Changes to a minibinder against an AraC-like DNA-binding protein

The surface covered by the binder lay in the C-terminal half of the target, an AraC-like DNA-binding protein from Chryseobacterium rhizosphaerae. It took in parts of two helices and the loops that follow them, with lysine and arginine side chains set among hydrophobic residues and glycines. The binder was a helical miniprotein of 68 residues. Every structure and outcome below reflects how a prediction model saw the interface, and none was measured in a lab.

Target sequence, possibly one domain of the protein: MAYTEKIIEQIKQGTVDIPVNGIDELRKPFKISLSKFKRDFKRETGTTARDYLIVKKIELARRFKVEDLVLTISEVVLKIGWDLSERQFANLFREKYGLTFGGKAI

Starting binder: SNVEWELFFKTEKIVENGGYSEKSLEKLRRLVRENKMTKESVEAVYKALEKLDPRLGIFKEPVLEAVN

Predicted complex (target, then binder):
């Protein structure tokens, strides 16, 4: 298994536990330079590792919303391990789904 | 307050479970009527669903018929 596939699997299995600001650290056990990691990850997935993890966290937030329709942004960012701002979460969630986390149309 | 997400998720689940039926459509229409959803809210939900999967647009017009 290529090291990029191992990192992708780590992201999928550890979506909550990996901070967005720490995503590049996943390369270090494989002794891969930052520039090689960015190049390889983009080639294999079509996206940056940062954006890949963000998408996984936003998808996870949607799954929590299905389970609890009254869940708030303040609550869900804790559940998904969101280390960016709540404003960034709200904007990215709305951008992906076309509705705010509270259900309003944009 | 979150009825838009409820309509969103119920529509999505119907497709995941094998698609369109008159029974499943009536469940969506009932949700719209019972919550007095506006035309704008229903349209926004289906616009958001179509962004994810264009096939979900088939429910839009039949569900809009339930708006007062």
């Amino acid at each position: 298994m290529a090291y990029t596939e191992k990192i992708i699997e780590q992201i999928k299995q550890g979506t909550v536990d990996i901070p967005v600001n720490g995503i590049d650290e996943l390369r270090k056990p494989f002794k891969i330079s930052l520039s090689k990691f960015k190049r390889d990850f983009k080639r294999e997935t079509g996206t940056t590792a940062r954006d890949y993890l963000i998408v996984k966290k936003i998808e996870l937030a949607r799954r929590f919303k299905v389970e609890d329709l009254v869940l708030t942004i303040s609550e869900v960012v804790l559940k998904i391990g969101w280390d960016l701002s709540e404003r960034q979460f709200a904007n990215l969630f709305r951008e992906k789904y076309g509705l705010t986390f509270g259900g309003k149309a944009i | 307050s979150n009825v838009e997400w409820e309509l969103f998720f119920k529509t999505e689940k119907i497709v995941e479970n094998g698609g369109y039926s008159e029974k499943s459509l009536e469940k969506l229409r009932r949700l719209v009527r019972e919550n007095k959803m506006t035309k704008e809210s229903v349209e926004a939900v289906y616009k958001a669903l179509e962004k994810l999967d264009p096939r979900l647009g088939i429910f839009k017009e039949p569900v809009l018929e339930a708006v007062n």

In the starting model, the binder's first helix and the loop before it faced target R62, K65, V66 and L69, along with F93 and the stretch from Y97 to G103. The third helix met target E95, Y97, G98, L99 and A105. Each mutant was made from, and compared with, the best design up to that point, called the template. All changes were to binder residues.

1. The E4→L mutant was compared with the starting design, and its predicted binding was judged far better. In the first helix, the glutamate had met only target G103, whereas the leucine lay against L99, G103, K104 and A105. This stretch of loop offers a leucine, a methyl group, exposed backbone and the aliphatic stem of a lysine. A branched hydrocarbon probably covered those surfaces without the cost of pulling a carboxylate out of water. The mutant became the template.

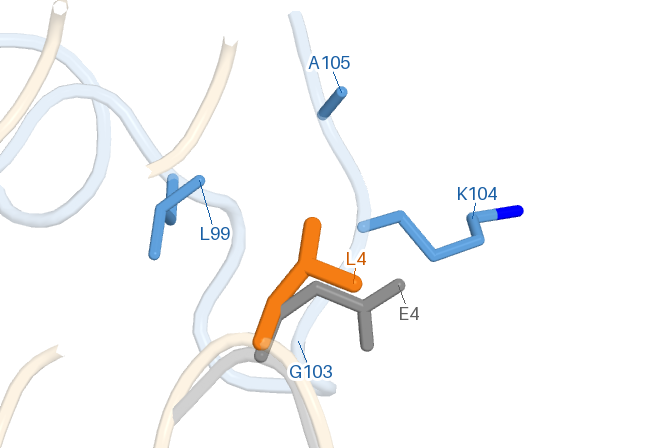
The E4→L change beside target L99, G103, K104 and A105, with the old side chain in gray, the new one in orange and target residues in blue. In every panel, a dashed line is a polar contact in that particular model; only those that persist from model to model count as bonds in the text.

2. F9→Y/L52→F came out as a heavy loser for predicted binding. Binder F9, in the first helix, had rested on target R62, K65, V66 and L69, and L52, in the third, on Y97. The mutant could not be placed reliably on the target, so there were no new contacts to read. An added hydroxyl or a larger ring might have crowded a close fit, but either change could have been responsible. Both were dropped.

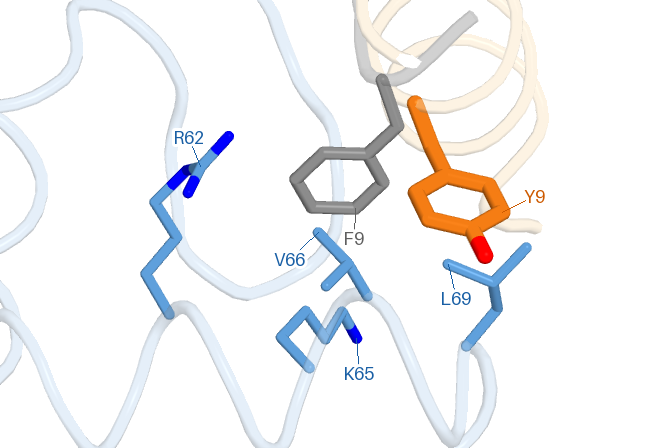
The F9→Y change with target R62, K65, V66 and L69.

3. The L4→E/R29→I variant was expected to lose affinity. The restored glutamate only grazed target G103, giving up the leucine's contacts with L99, K104 and A105, and binder W5 next door lost its contact with G103. Position 29, in the second helix, had no lasting contact as either residue. Together with mutant 1, this pointed to position 4 as the likely cause. The template was unchanged.

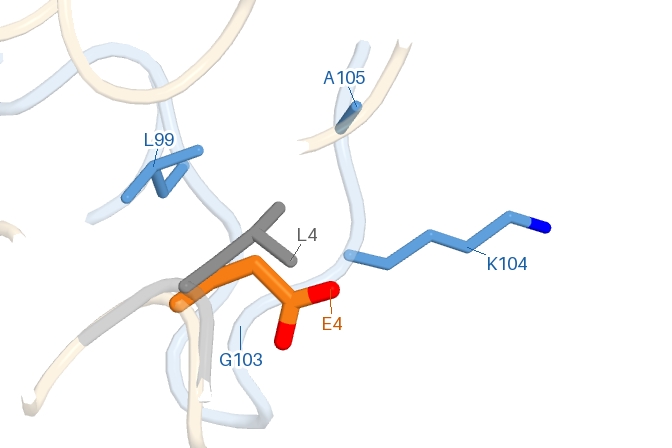
The L4→E change with target L99, G103, K104 and A105.

4. The N2→E mutant looked like a wash in the prediction. From the loop before the first helix, the asparagine had touched target L69 and made hydrogen bonds to K65 and the L69 backbone. The glutamate lost those bonds and leaned on L69 and V70, with no salt bridge to K65. Either the bonds were worth little or the new contact offset them. N2 stayed.

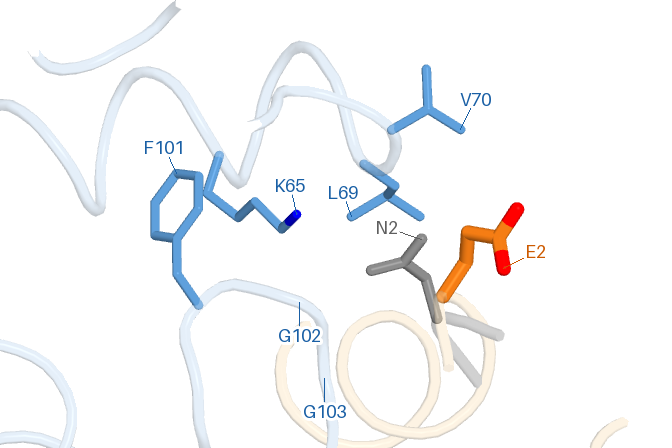
The N2→E change with target K65, L69, V70 and F101 to G103.

5. Modeling suggested that, upon E6→R/F8→Y, the binder gained affinity. Both positions are in the first helix. In the template, E6 had no persistent contact, while the arginine reached target L69, plausibly with its long aliphatic stem. F8 had brushed target R62, Y97 and L99, and the tyrosine settled on L99. Elsewhere, binder K51 gained a contact with target K96, and W5 lost one with Y97. Firmer cover of the two target leucines may explain the gain, though neither change could be credited alone. Both were carried forward.

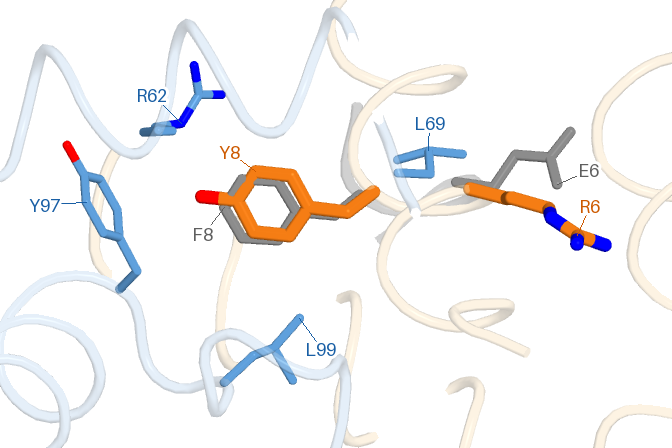
The E6→R and F8→Y changes with target R62, L69, Y97 and L99.

6. Against the new template, the predicted binding of W5→N/R6→K was judged far worse. Binder W5 had lain against target K65, F93, L99 and G103 and made hydrogen bonds to the backbone of T100 and F101, while R6 touched L69. The model found no dependable bound arrangement for the mutant. Asparagine can form hydrogen bonds but has little of an indole's reach or surface, making it the likelier culprit beside a conservative lysine. Neither change was kept.

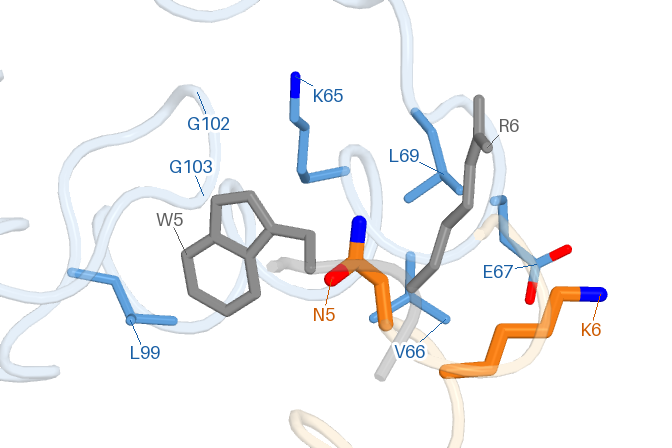
The W5→N and R6→K changes with nearby target residues, including K65, V66, L69, L99 and G103.

7. R6→K/Y8→F was neutral for predicted binding. The lysine met target L69 as the arginine had, and the phenylalanine took the tyrosine's place on L99. Neither the guanidinium nor the hydroxyl therefore seemed essential. Lysine's acceptability here also strengthened the case against W5→N in mutant 6. The template retained R6 and Y8.

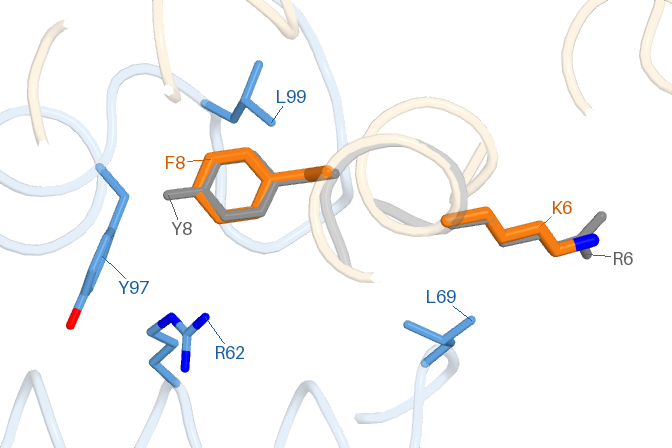
The R6→K and Y8→F changes with target R62, L69, Y97 and L99.

8. The L4→E variant, this time a single change, was expected to lose a great deal of affinity. The glutamate kept target G103 but let go of L99, K104 and A105, and it formed no salt bridge with that lysine. This isolated the effect of position 4 and supported the inference that the loop rewards nonpolar cover more than an opposite charge. L4 stayed.

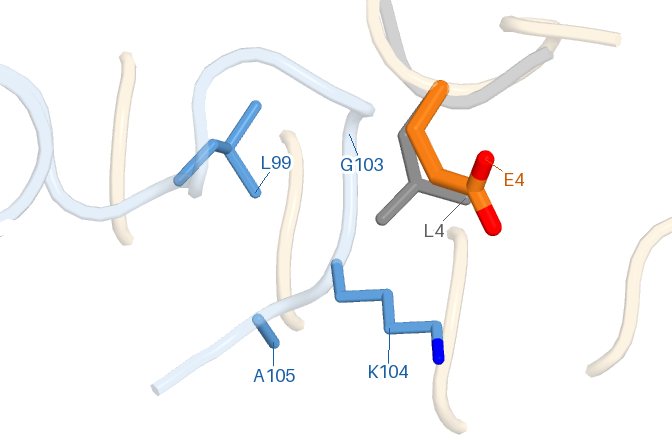
The L4→E change with target L99, G103, K104 and A105.

9. The V3→A/E12→D mutant looked like an improvement in the prediction. Position 3, at the start of the first helix, made no regular contact before or after. Further along that helix, the aspartate kept the glutamate's salt bridge to target R62, while binder N2 lost its hydrogen bond to K65. A shorter acid may hold the bridge with less flexibility, and alanine favors a helix more than valine does. The contacts did not settle which change mattered, and both entered the template.

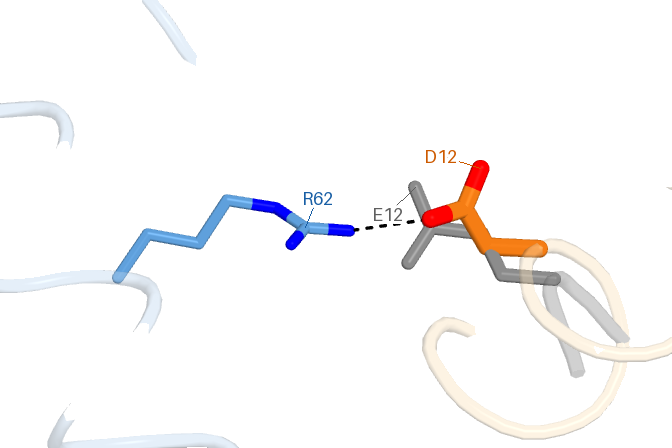
The E12→D change with target R62.

10. Modeling suggested that, upon R55→K, the binder retained its affinity. Neither side chain engaged the target from this position in the fourth helix, and the positive charge was preserved, so there was little to disturb. R55 stayed.

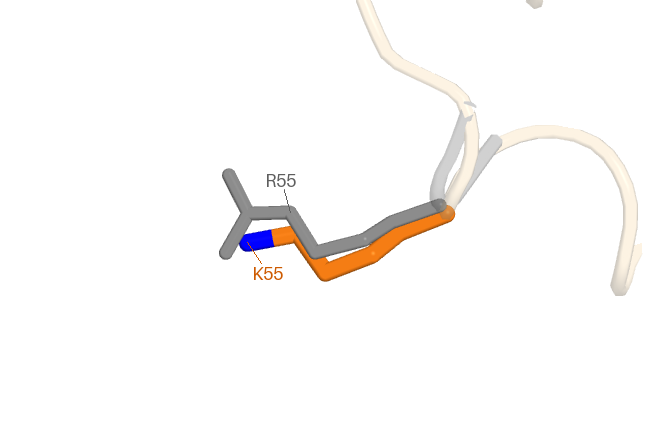
The R55→K change, with no target residue near enough to be drawn.

11. When R6→W was set against the template, its predicted binding was judged far worse. The tryptophan still touched target L69, so the contacts did not explain the drop. Since arginine and lysine had both been accommodated, the position may suit a slender, flexible chain with a charged tip better than a bulky ring. Extra hydrophobic surface beside a target leucine was not automatically useful. The change was discarded.

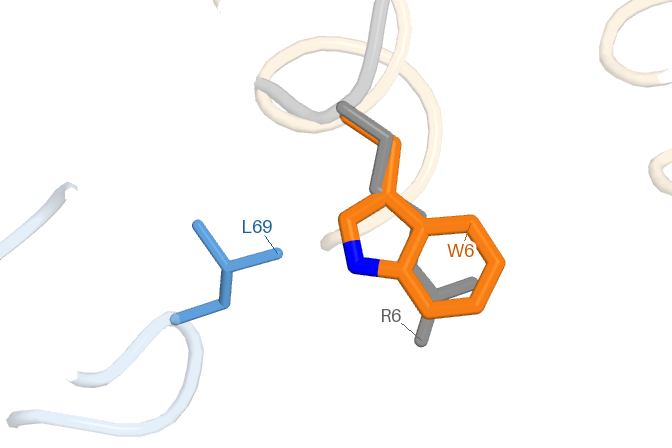
The R6→W change with target L69.

12. L4→M was a loser for predicted binding. The methionine reached the same target residues as the leucine: L99, G103, K104 and A105. The difference presumably lay in the quality of the fit, since methionine is unbranched and has more freedom to lose when it settles against a surface. The template kept its leucine.

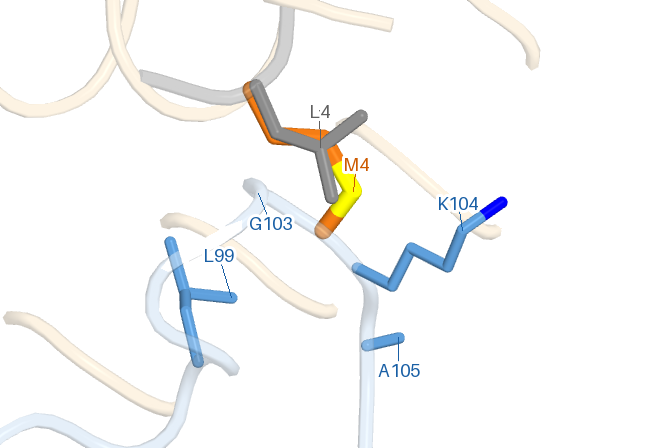
The L4→M change with target L99, G103, K104 and A105.

13. The S24→N/R29→I variant was expected to gain affinity. Both positions are in the second helix, and neither held a contact with the target before or after, so the interface offered no explanation. An indirect effect on the binder's fold was possible. R29→I had appeared in mutant 3, but neither change was ever tested alone. The pair joined the template.

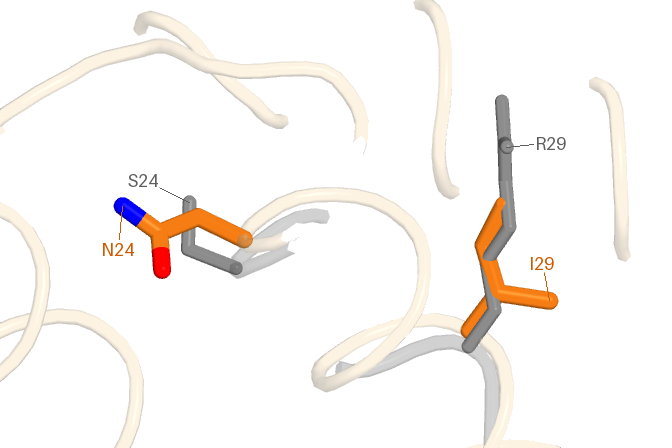
The S24→N and R29→I changes, with no target residue within drawing range.

14. The L4→M/L52→M mutant looked like a long step backward in the prediction. Binder M4 again met target L99, G103, K104 and A105, and M52 met Y97 as the leucine had. The drop was larger than for L4→M alone, hinting that position 52 also preferred leucine's shape. The templates differed, however, and the unchanged contacts could not confirm it. Both leucines were retained.

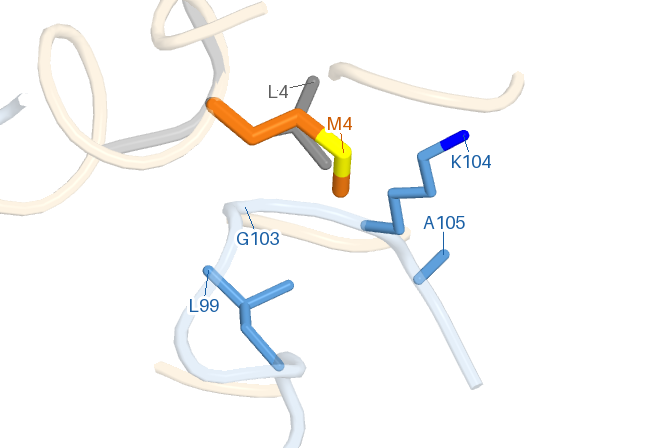
The L4→M change with target L99, G103, K104 and A105.

15. Modeling suggested that, upon W5→Y/Y8→V, the binder lost much of its affinity. No trustworthy complex emerged to compare with the template, where W5 made its broad contacts and backbone hydrogen bonds and Y8 covered target L99. Tyrosine lacks the indole's shape and NH donor, while valine is short and less favorable in a helix. Either could have done the damage, though both mutants that replaced W5 had now lost a clear binding position. Neither change was kept.

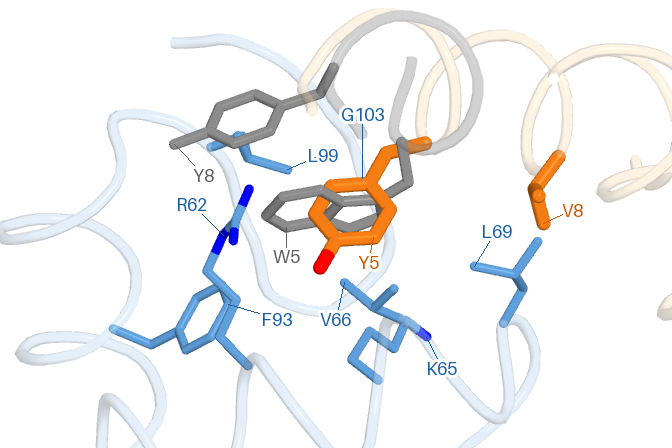
The W5→Y and Y8→V changes with target R62, K65, V66, L69, F93, L99 and G103.

16. The predicted binding of K51→S was judged about equivalent to the template's. From the third helix, the lysine had made a hydrogen bond to the backbone of target E95, and the serine had no stable contact. A bond at the tip of a flexible side chain competes with water, which may be why its loss cost so little. K51 stayed.

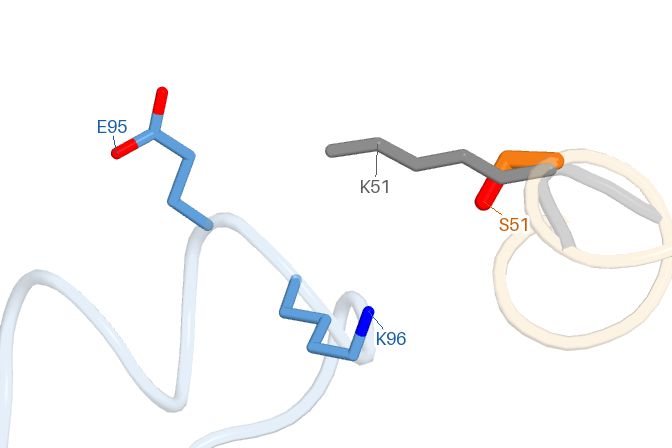
The K51→S change with target E95 and K96.

17. L4→Q/A44→I was a heavy loser for predicted binding. The glutamine kept only target L99 of the leucine's partners, and binder W5 lost G103. In the third helix, A44 had sat against target A105, whereas the isoleucine left it and only skimmed G98 and L99. A polar group at position 4 and extra bulk at 44 may both have loosened the hold on this loop, but their shares could not be separated. Both were dropped.

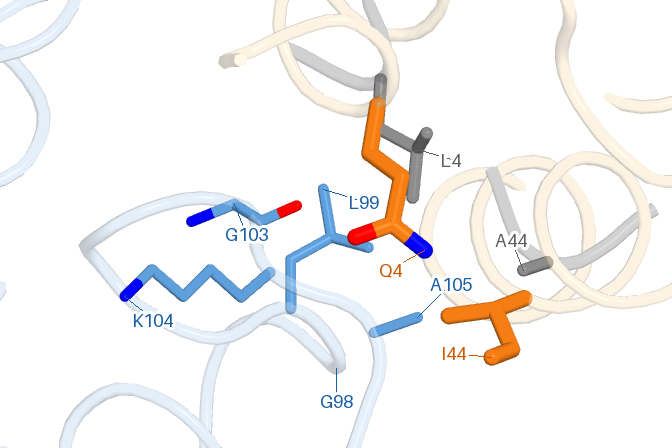
The L4→Q and A44→I changes with target G98, L99, G103, K104 and A105.

The best design overall was mutant 13, which carried V3→A/E4→L/E6→R/F8→Y/E12→D/S24→N/R29→I. It was predicted to bind far better than the starting design, and its interface was modeled with confidence.

Final binder: SNALWRLYFKTDKIVENGGYSEKNLEKLIRLVRENKMTKESVEAVYKALEKLDPRLGIFKEPVLEAVN

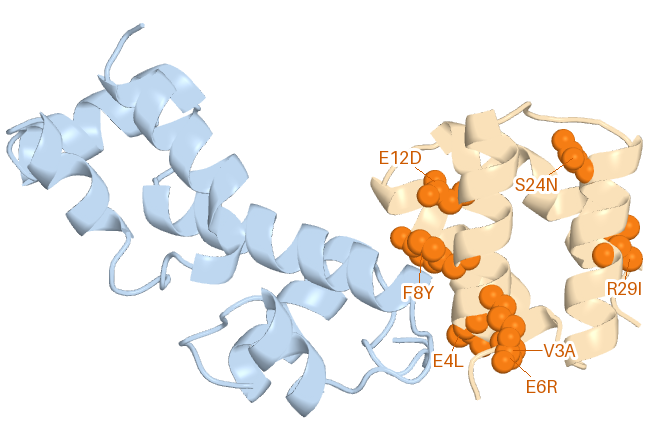
The final complex, with the target in pale blue, the binder in pale orange and the side chains that differ from the start as orange spheres.

For this target, the predictions favored a first helix that laid well-fitted nonpolar side chains across the site. The clearest preference was for leucine at binder position 4, against target L99 and G103 to A105. Tryptophan at 5 appeared central, reaching K65, F93, L99 and G103 while hydrogen bonding to the T100 and F101 backbone, although it was only replaced in double mutants. The favored arrangement also had arginine or lysine at 6 on target L69, an aromatic ring at 8 on L99, phenylalanine at 9 across R62, K65, V66 and L69, and an acid at 12 paired with R62. The third helix supplied small alanines at 44 and 48 against the target's terminal loop, and leucine at 52 on Y97. Binder positions 2, 51 and 55 tolerated the changes tried.

The predictions argued against glutamate or methionine at position 4 and tryptophan at 6. On the weaker evidence of paired changes, they also disfavored replacing W5, F9 or L52, putting glutamine at 4 or valine at 8, and enlarging A44.